Engineer: A methionine near the target's C-terminus sits against several nanobody side chains at once. What surrounds it? The target is an IclR-ED domain-containing protein from Klebsiella pneumoniae.

Target sequence: MGSGCPFSVPPGRLWLASLPEAECETVLQRITREQRTPYTVTDIASLMEKIAQVRRQGYATIEQEFEIGMLVLAVPLTDREGTWWGALSLTSHQSRTSLEALCRDHLDLLYSAQAMLVG

Starting nanobody, numbered sequentially: QVQLVESGGGLVQAGGSLRLSCAASGLTFSTAVLGWFRQAPGKEREFVAAINSDGSTNYADSVKGRFTISRDNSKNTQYLQMNSLKPEDTAVYYCAAAARIRGLPGFWLLYWGQGTQVTVSS

Predicted starting complex, target first:
Amino acid sequence: MGSGCPFSVPPGRLWLASLPEAECETVLQRITREQRTPYTVTDIASLMEKIAQVRRQGYATIEQEFEIGMLVLAVPLTDREGTWWGALSLTSHQSRTSLEALCRDHLDLLYSAQAMLVG
Amino acid sequence: QVQLVESGGGLVQAGGSLRLSCAASGLTFSTAVLGWFRQAPGKEREFVAAINSDGSTNYADSVKGRFTISRDNSKNTQYLQMNSLKPEDTAVYYCAAAARIRGLPGFWLLYWGQGTQVTVSS
């Protein structure tokens, strides 16, 4: 269920954040960390810091790491027992909005929309 | 580009009925989970109803027995039939669709419409 997620997309970062820290680091060491854009974070120490932030805030953002101009906001899908089974994402583009505005205007919408999938 | 367009909103007296429609372009509904949300002035957007690709449905407690969600995949459209309307149903109603991300099981992209106003007068 989460084993094939790319590290540079918010669903993958949410899955990595659901793992114990040592396991997360082991996964990052084993995967190919492709530089998709000049903004892609590939350094393990930096990725661990970003994943720690995801773990603290409960959601993930990606700014241009997968595609230039792409903004992504994602929330996790977990059952009542805390078992991870996916993620729900929104995408936009920096030509239409900023990451700050995307989060301000849509984070609560994503959380409420979880009910469509885990109700 | 994906667009979801709601229609069917309006003013209705308590006890009345309305049928909302939501048509999509740029997105095929057949494998998507579809839903409706609503937002009253000064309140957070809340879940109303959802229908899975297999036809199974889920409703907020406040609308069970009064609202029915349905889908017509051949028209790429979903509907919300709202019966026995109450003033507390007054809100902007938003169409939503969660589409699977190809190649990433369990991962969904959410799309929203612009909303349609429903006003229920007492």

Analyst: All structures and outcomes here are predictions from modeled complexes, not measurements. That methionine, target M116, lies on a helix covered by the binder's framework and CDRs. Nearby, the CDR3 backbone pairs with a target strand at A87 and S89.

Engineer: What does L110P do in the binder's CDR3?

Analyst: Predicted binding is greatly reduced. The leucine touches target L88, L110 and A113, and its backbone hydrogen-bonds to S89. Proline loses A113 and that bond, probably because it has no amide hydrogen to donate.

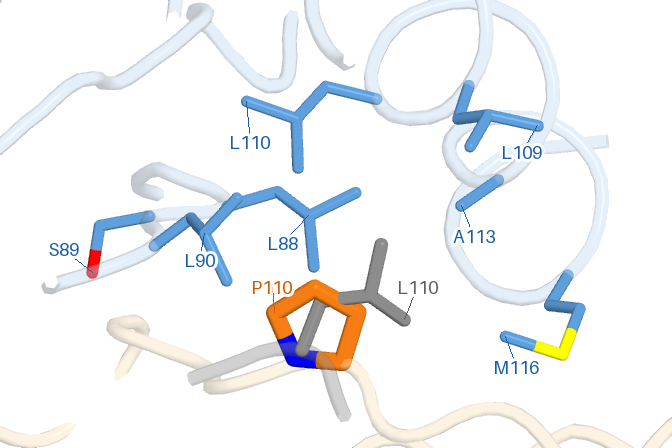
L110P near target L88, S89, L110 and A113, with the old side chain gray, the new one orange and target residues blue. The close-ups each come from a single predicted structure, whose polar contacts are dashed; the description keeps to bonds found in a majority of the models.

Engineer: And G106V, earlier in that loop?

Analyst: The mutant ranks worse. Valine keeps the backbone bond to target A87 and adds contact with W85 and G86. The contacts don't explain the decline, though a branched side chain may strain the loop.

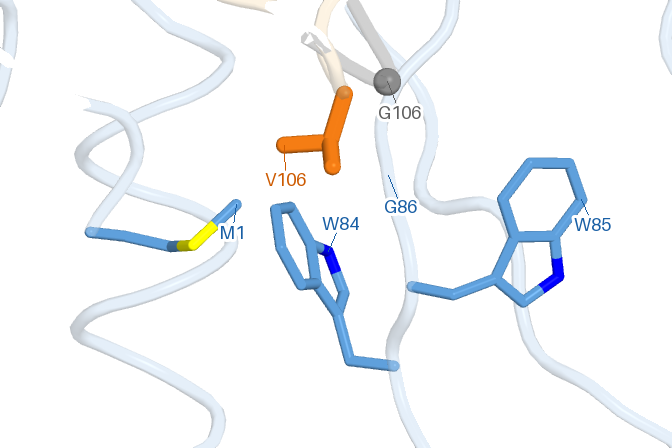
G106V near target W84, W85 and G86.

Engineer: What about W108Y, also in CDR3?

Analyst: Predicted affinity is higher, making this the current lead. Tyrosine retains tryptophan's backbone bonds to target A87 and S89 and its contact with L117, while also reaching L77 and W85. The smaller ring seems to fit this hydrophobic patch better.

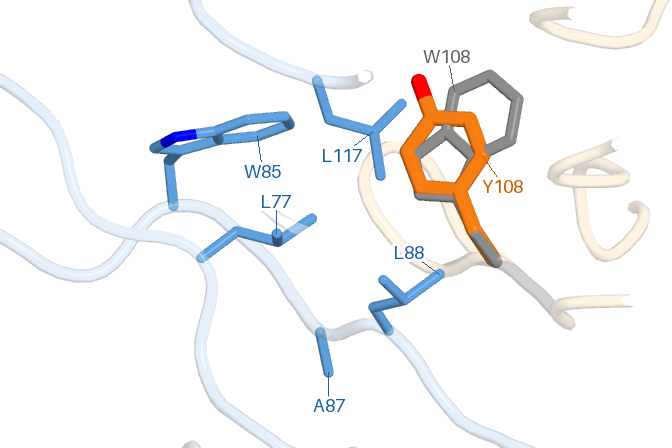
W108Y among target L77, W85 and L117.

Engineer: Next door, how does the binder's L109E fare?

Analyst: The predicted effect is positive, and the mutation is carried forward. Leucine merely rests on target S89. Glutamate hydrogen-bonds to S89, T91 and the T91 backbone, and lies against L90 and T91. Binder Y108 gains another bond to S89. A carboxylate plausibly suits these hydroxyl groups.

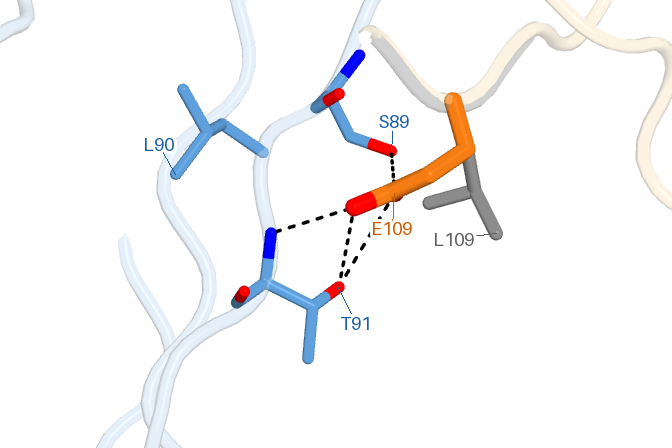
L109E beside target S89, L90 and T91.

Engineer: Suppose CDR3 takes R100L and Y108W together.

Analyst: That mutant is expected to be a weaker binder. Position 100 has no persistent target contact either way, while tryptophan gives up target L77 and W85. This agrees with the earlier preference for tyrosine, although R100L could contribute.

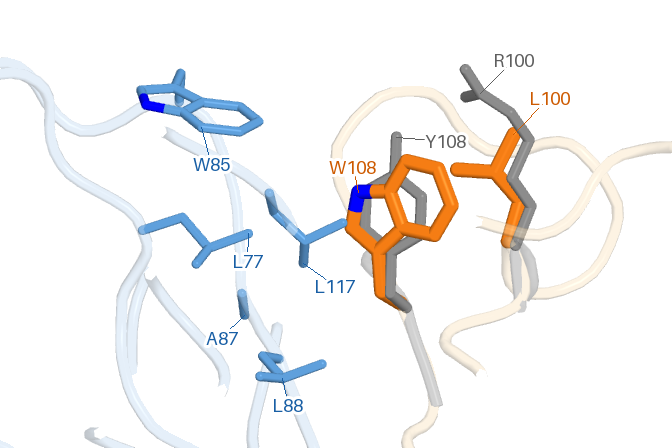
Y108W, made with R100L, near target L77, W85 and L117.

Engineer: How about A98R with Y108M, both in CDR3?

Analyst: Predicted affinity is much lower. Arginine adds target L88 to alanine's L117 contact, but brings charge into hydrophobic surroundings. Methionine keeps L77 and loses W85 and L117. Either mutation could be responsible.

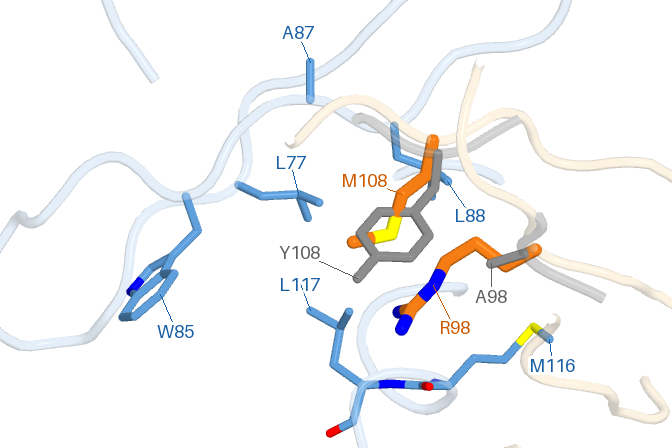
A98R and Y108M near target L77, W85, L88 and L117.

Engineer: Back at binder position 106, what does G106R do?

Analyst: Predicted binding is essentially unchanged, so the current lead stays. Arginine preserves the backbone bond to target A87 and touches W85. Size alone therefore seems not to be valine's problem; branching beside the backbone may be.

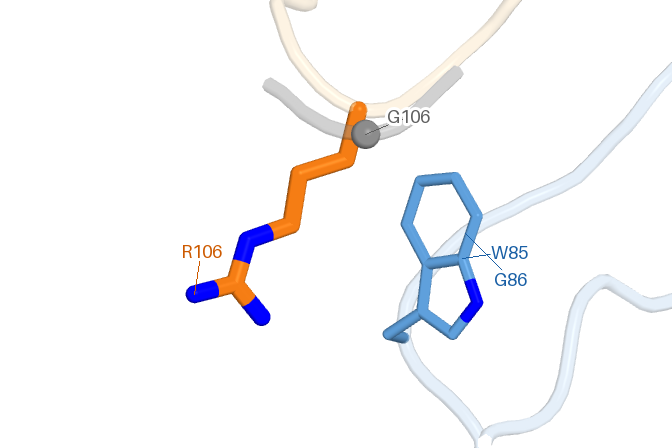
G106R beside target W85 and G86.

Engineer: And V33I in CDR1, combined with E109D?

Analyst: The predicted effect is negative. Isoleucine touches target M116 and L117 just as valine does. Aspartate keeps the bond to S89 but loses L90 and T91, so its shorter reach is the likelier cause, though the pairing leaves that open.

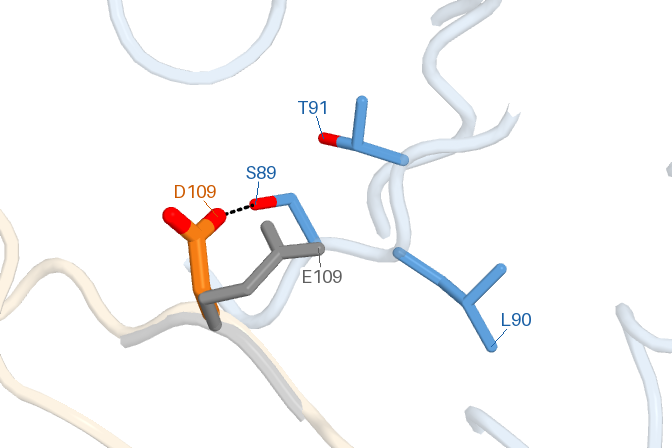
E109D beside target S89, L90 and T91.

Engineer: What happens with Y108R and L110F in the binder?

Analyst: This pair ranks worse. Arginine loses target L77 and W85. Phenylalanine keeps leucine's contacts and adds target L109, and framework R45 gains a salt bridge to target D108. Those gains may not offset the missing tyrosine ring, but the two mutations aren't separated.

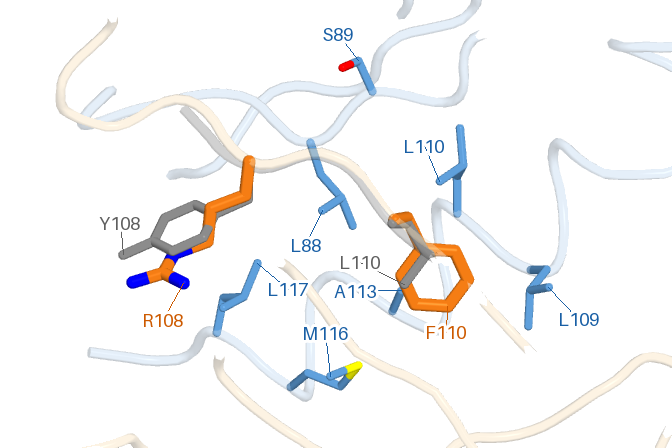
Y108R and L110F near target L88, L109, L110, A113 and L117.

Engineer: What if Y108L accompanies E109D?

Analyst: Predicted binding falls sharply. Leucine holds the backbone bonds and target L117 but misses L77 and W85, while aspartate again falls short of L90 and T91. Two neighboring anchors appear to weaken at once.

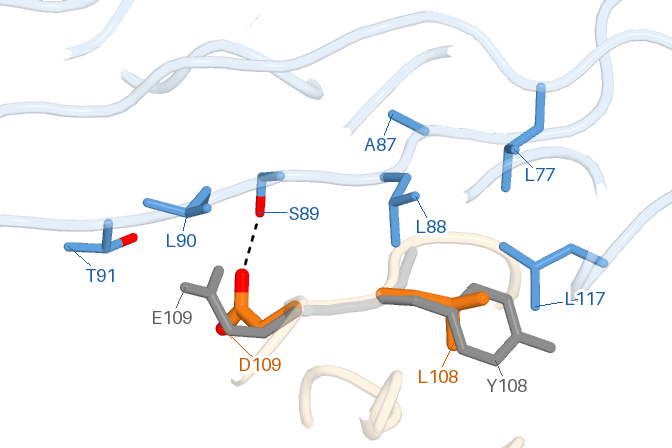
Y108L and E109D near target L77, S89, L90, T91 and L117.

Engineer: How does F107S in CDR3 compare?

Analyst: It ranks about level with the current lead and isn't kept. Phenylalanine touches target C5, P11, W84, G86 and A87, whereas serine reaches only P11. The ring's many contacts apparently contribute little overall.

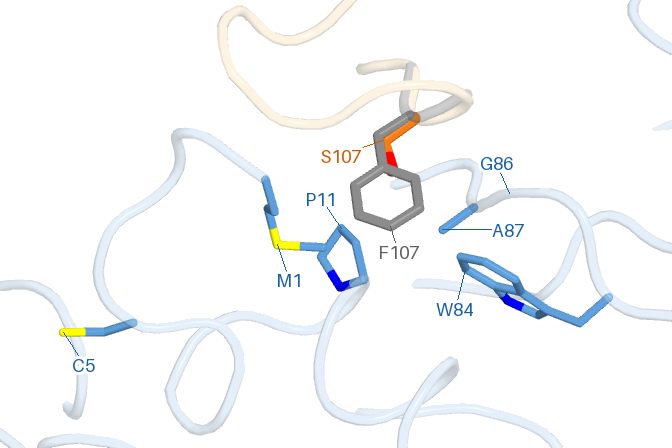
F107S near target C5, P11, W84 and A87.

Engineer: And V33G together with F107Y?

Analyst: This mutant is expected to be a stronger binder and becomes the current lead. Glycine nearly withdraws from target M116 and L117, while tyrosine keeps most of phenylalanine's contacts. Binder N52 now meets M116 as F37 and F47 leave it. The helix may settle differently, but neither mutation can be credited alone.

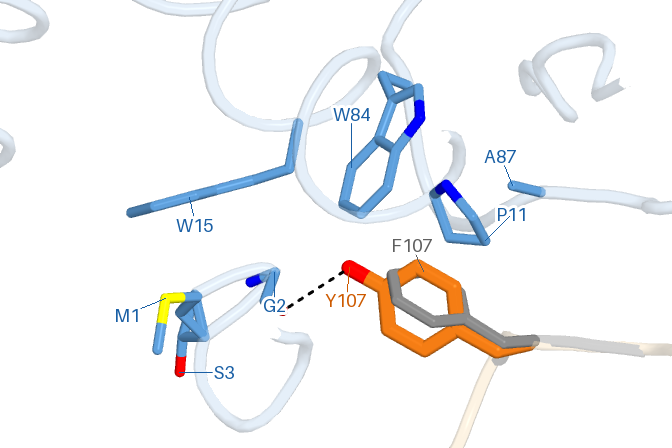
F107Y near target P11, W84 and A87.

Engineer: In CDR2, what does N52W do?

Analyst: Predicted affinity is lower. Asparagine touches target M116 and L117 and hydrogen-bonds to the L117 backbone. Tryptophan retains only contact with L117. A small polar group probably serves this helix end better.

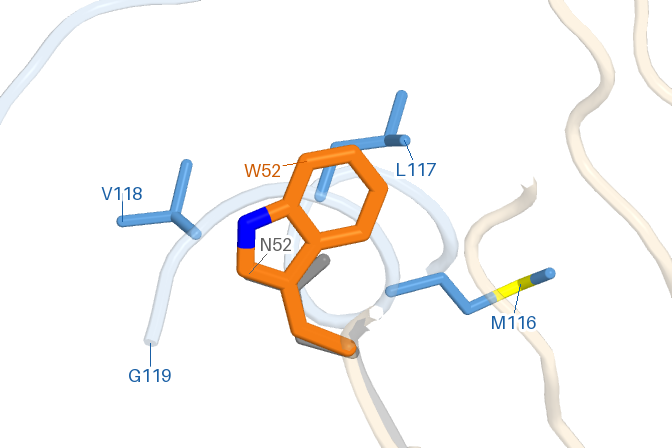
N52W near target M116, L117 and V118.

Engineer: What about G33R with A97L in CDR3?

Analyst: Predicted binding is reduced. Arginine adds packing and hydrogen bonds to the backbone of target M116 and L117, while position 97 only grazes M116 either way. Binder A50 loses target A115 and N52 loses M116, so added bulk from either mutation may unsettle the helix.

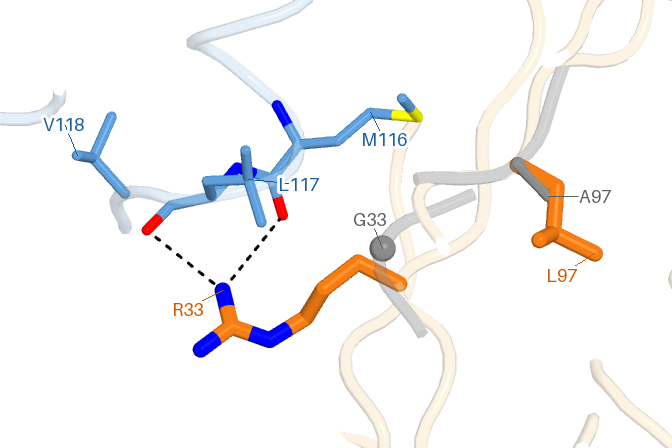
G33R and A97L near target M116, L117 and V118.

Engineer: What does returning to leucine with E109L show?

Analyst: The predicted effect is strongly negative. Leucine touches target S89 and L90, but all of glutamate's hydrogen bonds vanish, along with binder Y108's extra bond to S89. This single mutation supports the value of polar contacts here.

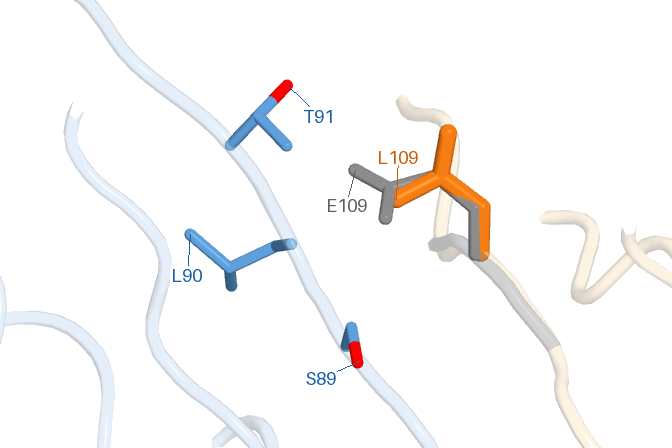
E109L beside target S89, L90 and T91.

Engineer: And a larger ring, with Y107W?

Analyst: Predicted affinity is about the same, and tyrosine stays. Tryptophan keeps target P11, trades C5, W84 and A87 for V9 and P10, and hydrogen-bonds to S89. The position seems to tolerate quite different side chains.

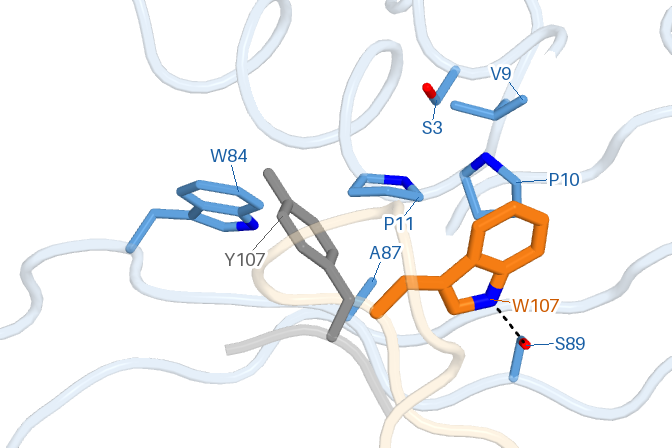
Y107W near target V9, P10, P11 and S89.

Engineer: How does G35F in CDR1 fare?

Analyst: It ranks far worse. Glycine hardly reaches target M116, whereas phenylalanine presses on A113, M116 and L117. Binder F37 loses A113, and F47 and A50 lose A115, suggesting that the ring wedges the helix away.

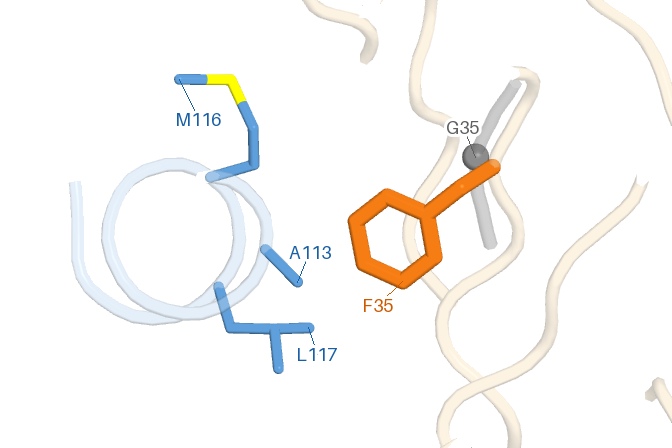
G35F against target A113, M116 and L117.

Engineer: And A50M in CDR2?

Analyst: A weaker binder is expected. Methionine touches target A115 and M116 like alanine, but binder F47 and N58 lose A115, including N58's hydrogen bond to its backbone. The longer side chain probably crowds its neighbors.

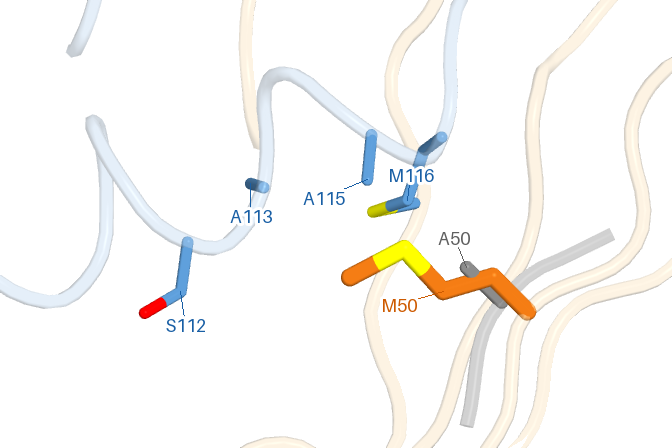
A50M near target A115 and M116.

Engineer: Which design comes out best overall?

Analyst: The one carrying V33G, F107Y, W108Y and L109E. It ranks far better than the start, and its interface is modeled with confidence.

Final sequence: QVQLVESGGGLVQAGGSLRLSCAASGLTFSTAGLGWFRQAPGKEREFVAAINSDGSTNYADSVKGRFTISRDNSKNTQYLQMNSLKPEDTAVYYCAAAARIRGLPGYYELYWGQGTQVTVSS

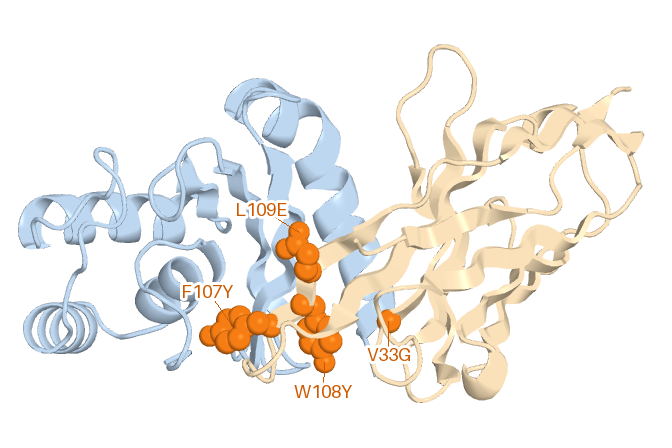
The final complex, with the target pale blue, the binder pale orange and side chains that differ from the start as orange spheres.

Engineer: So what does this target want from a binder?

Analyst: The predictions favor a CDR3 whose backbone pairs with target A87 and S89 through binder positions 106, 108 and 110. They favor tyrosine at 108 against target L77, W85 and L117, glutamate at 109 to reach S89 and T91, and leucine at 110 between strand and helix. Position 107 is permissive.

Around target M116, they favor small binder residues at 33, 35 and 50, though the evidence for 33 comes only from paired mutations. Binder N52 and N58 supply hydrogen bonds to the helix backbone, while F37 and F47 cover its side. They disfavor proline at 110, valine at 106, a hydrophobic or probably a shorter residue at 109, and extra bulk against the helix, even when it adds contacts.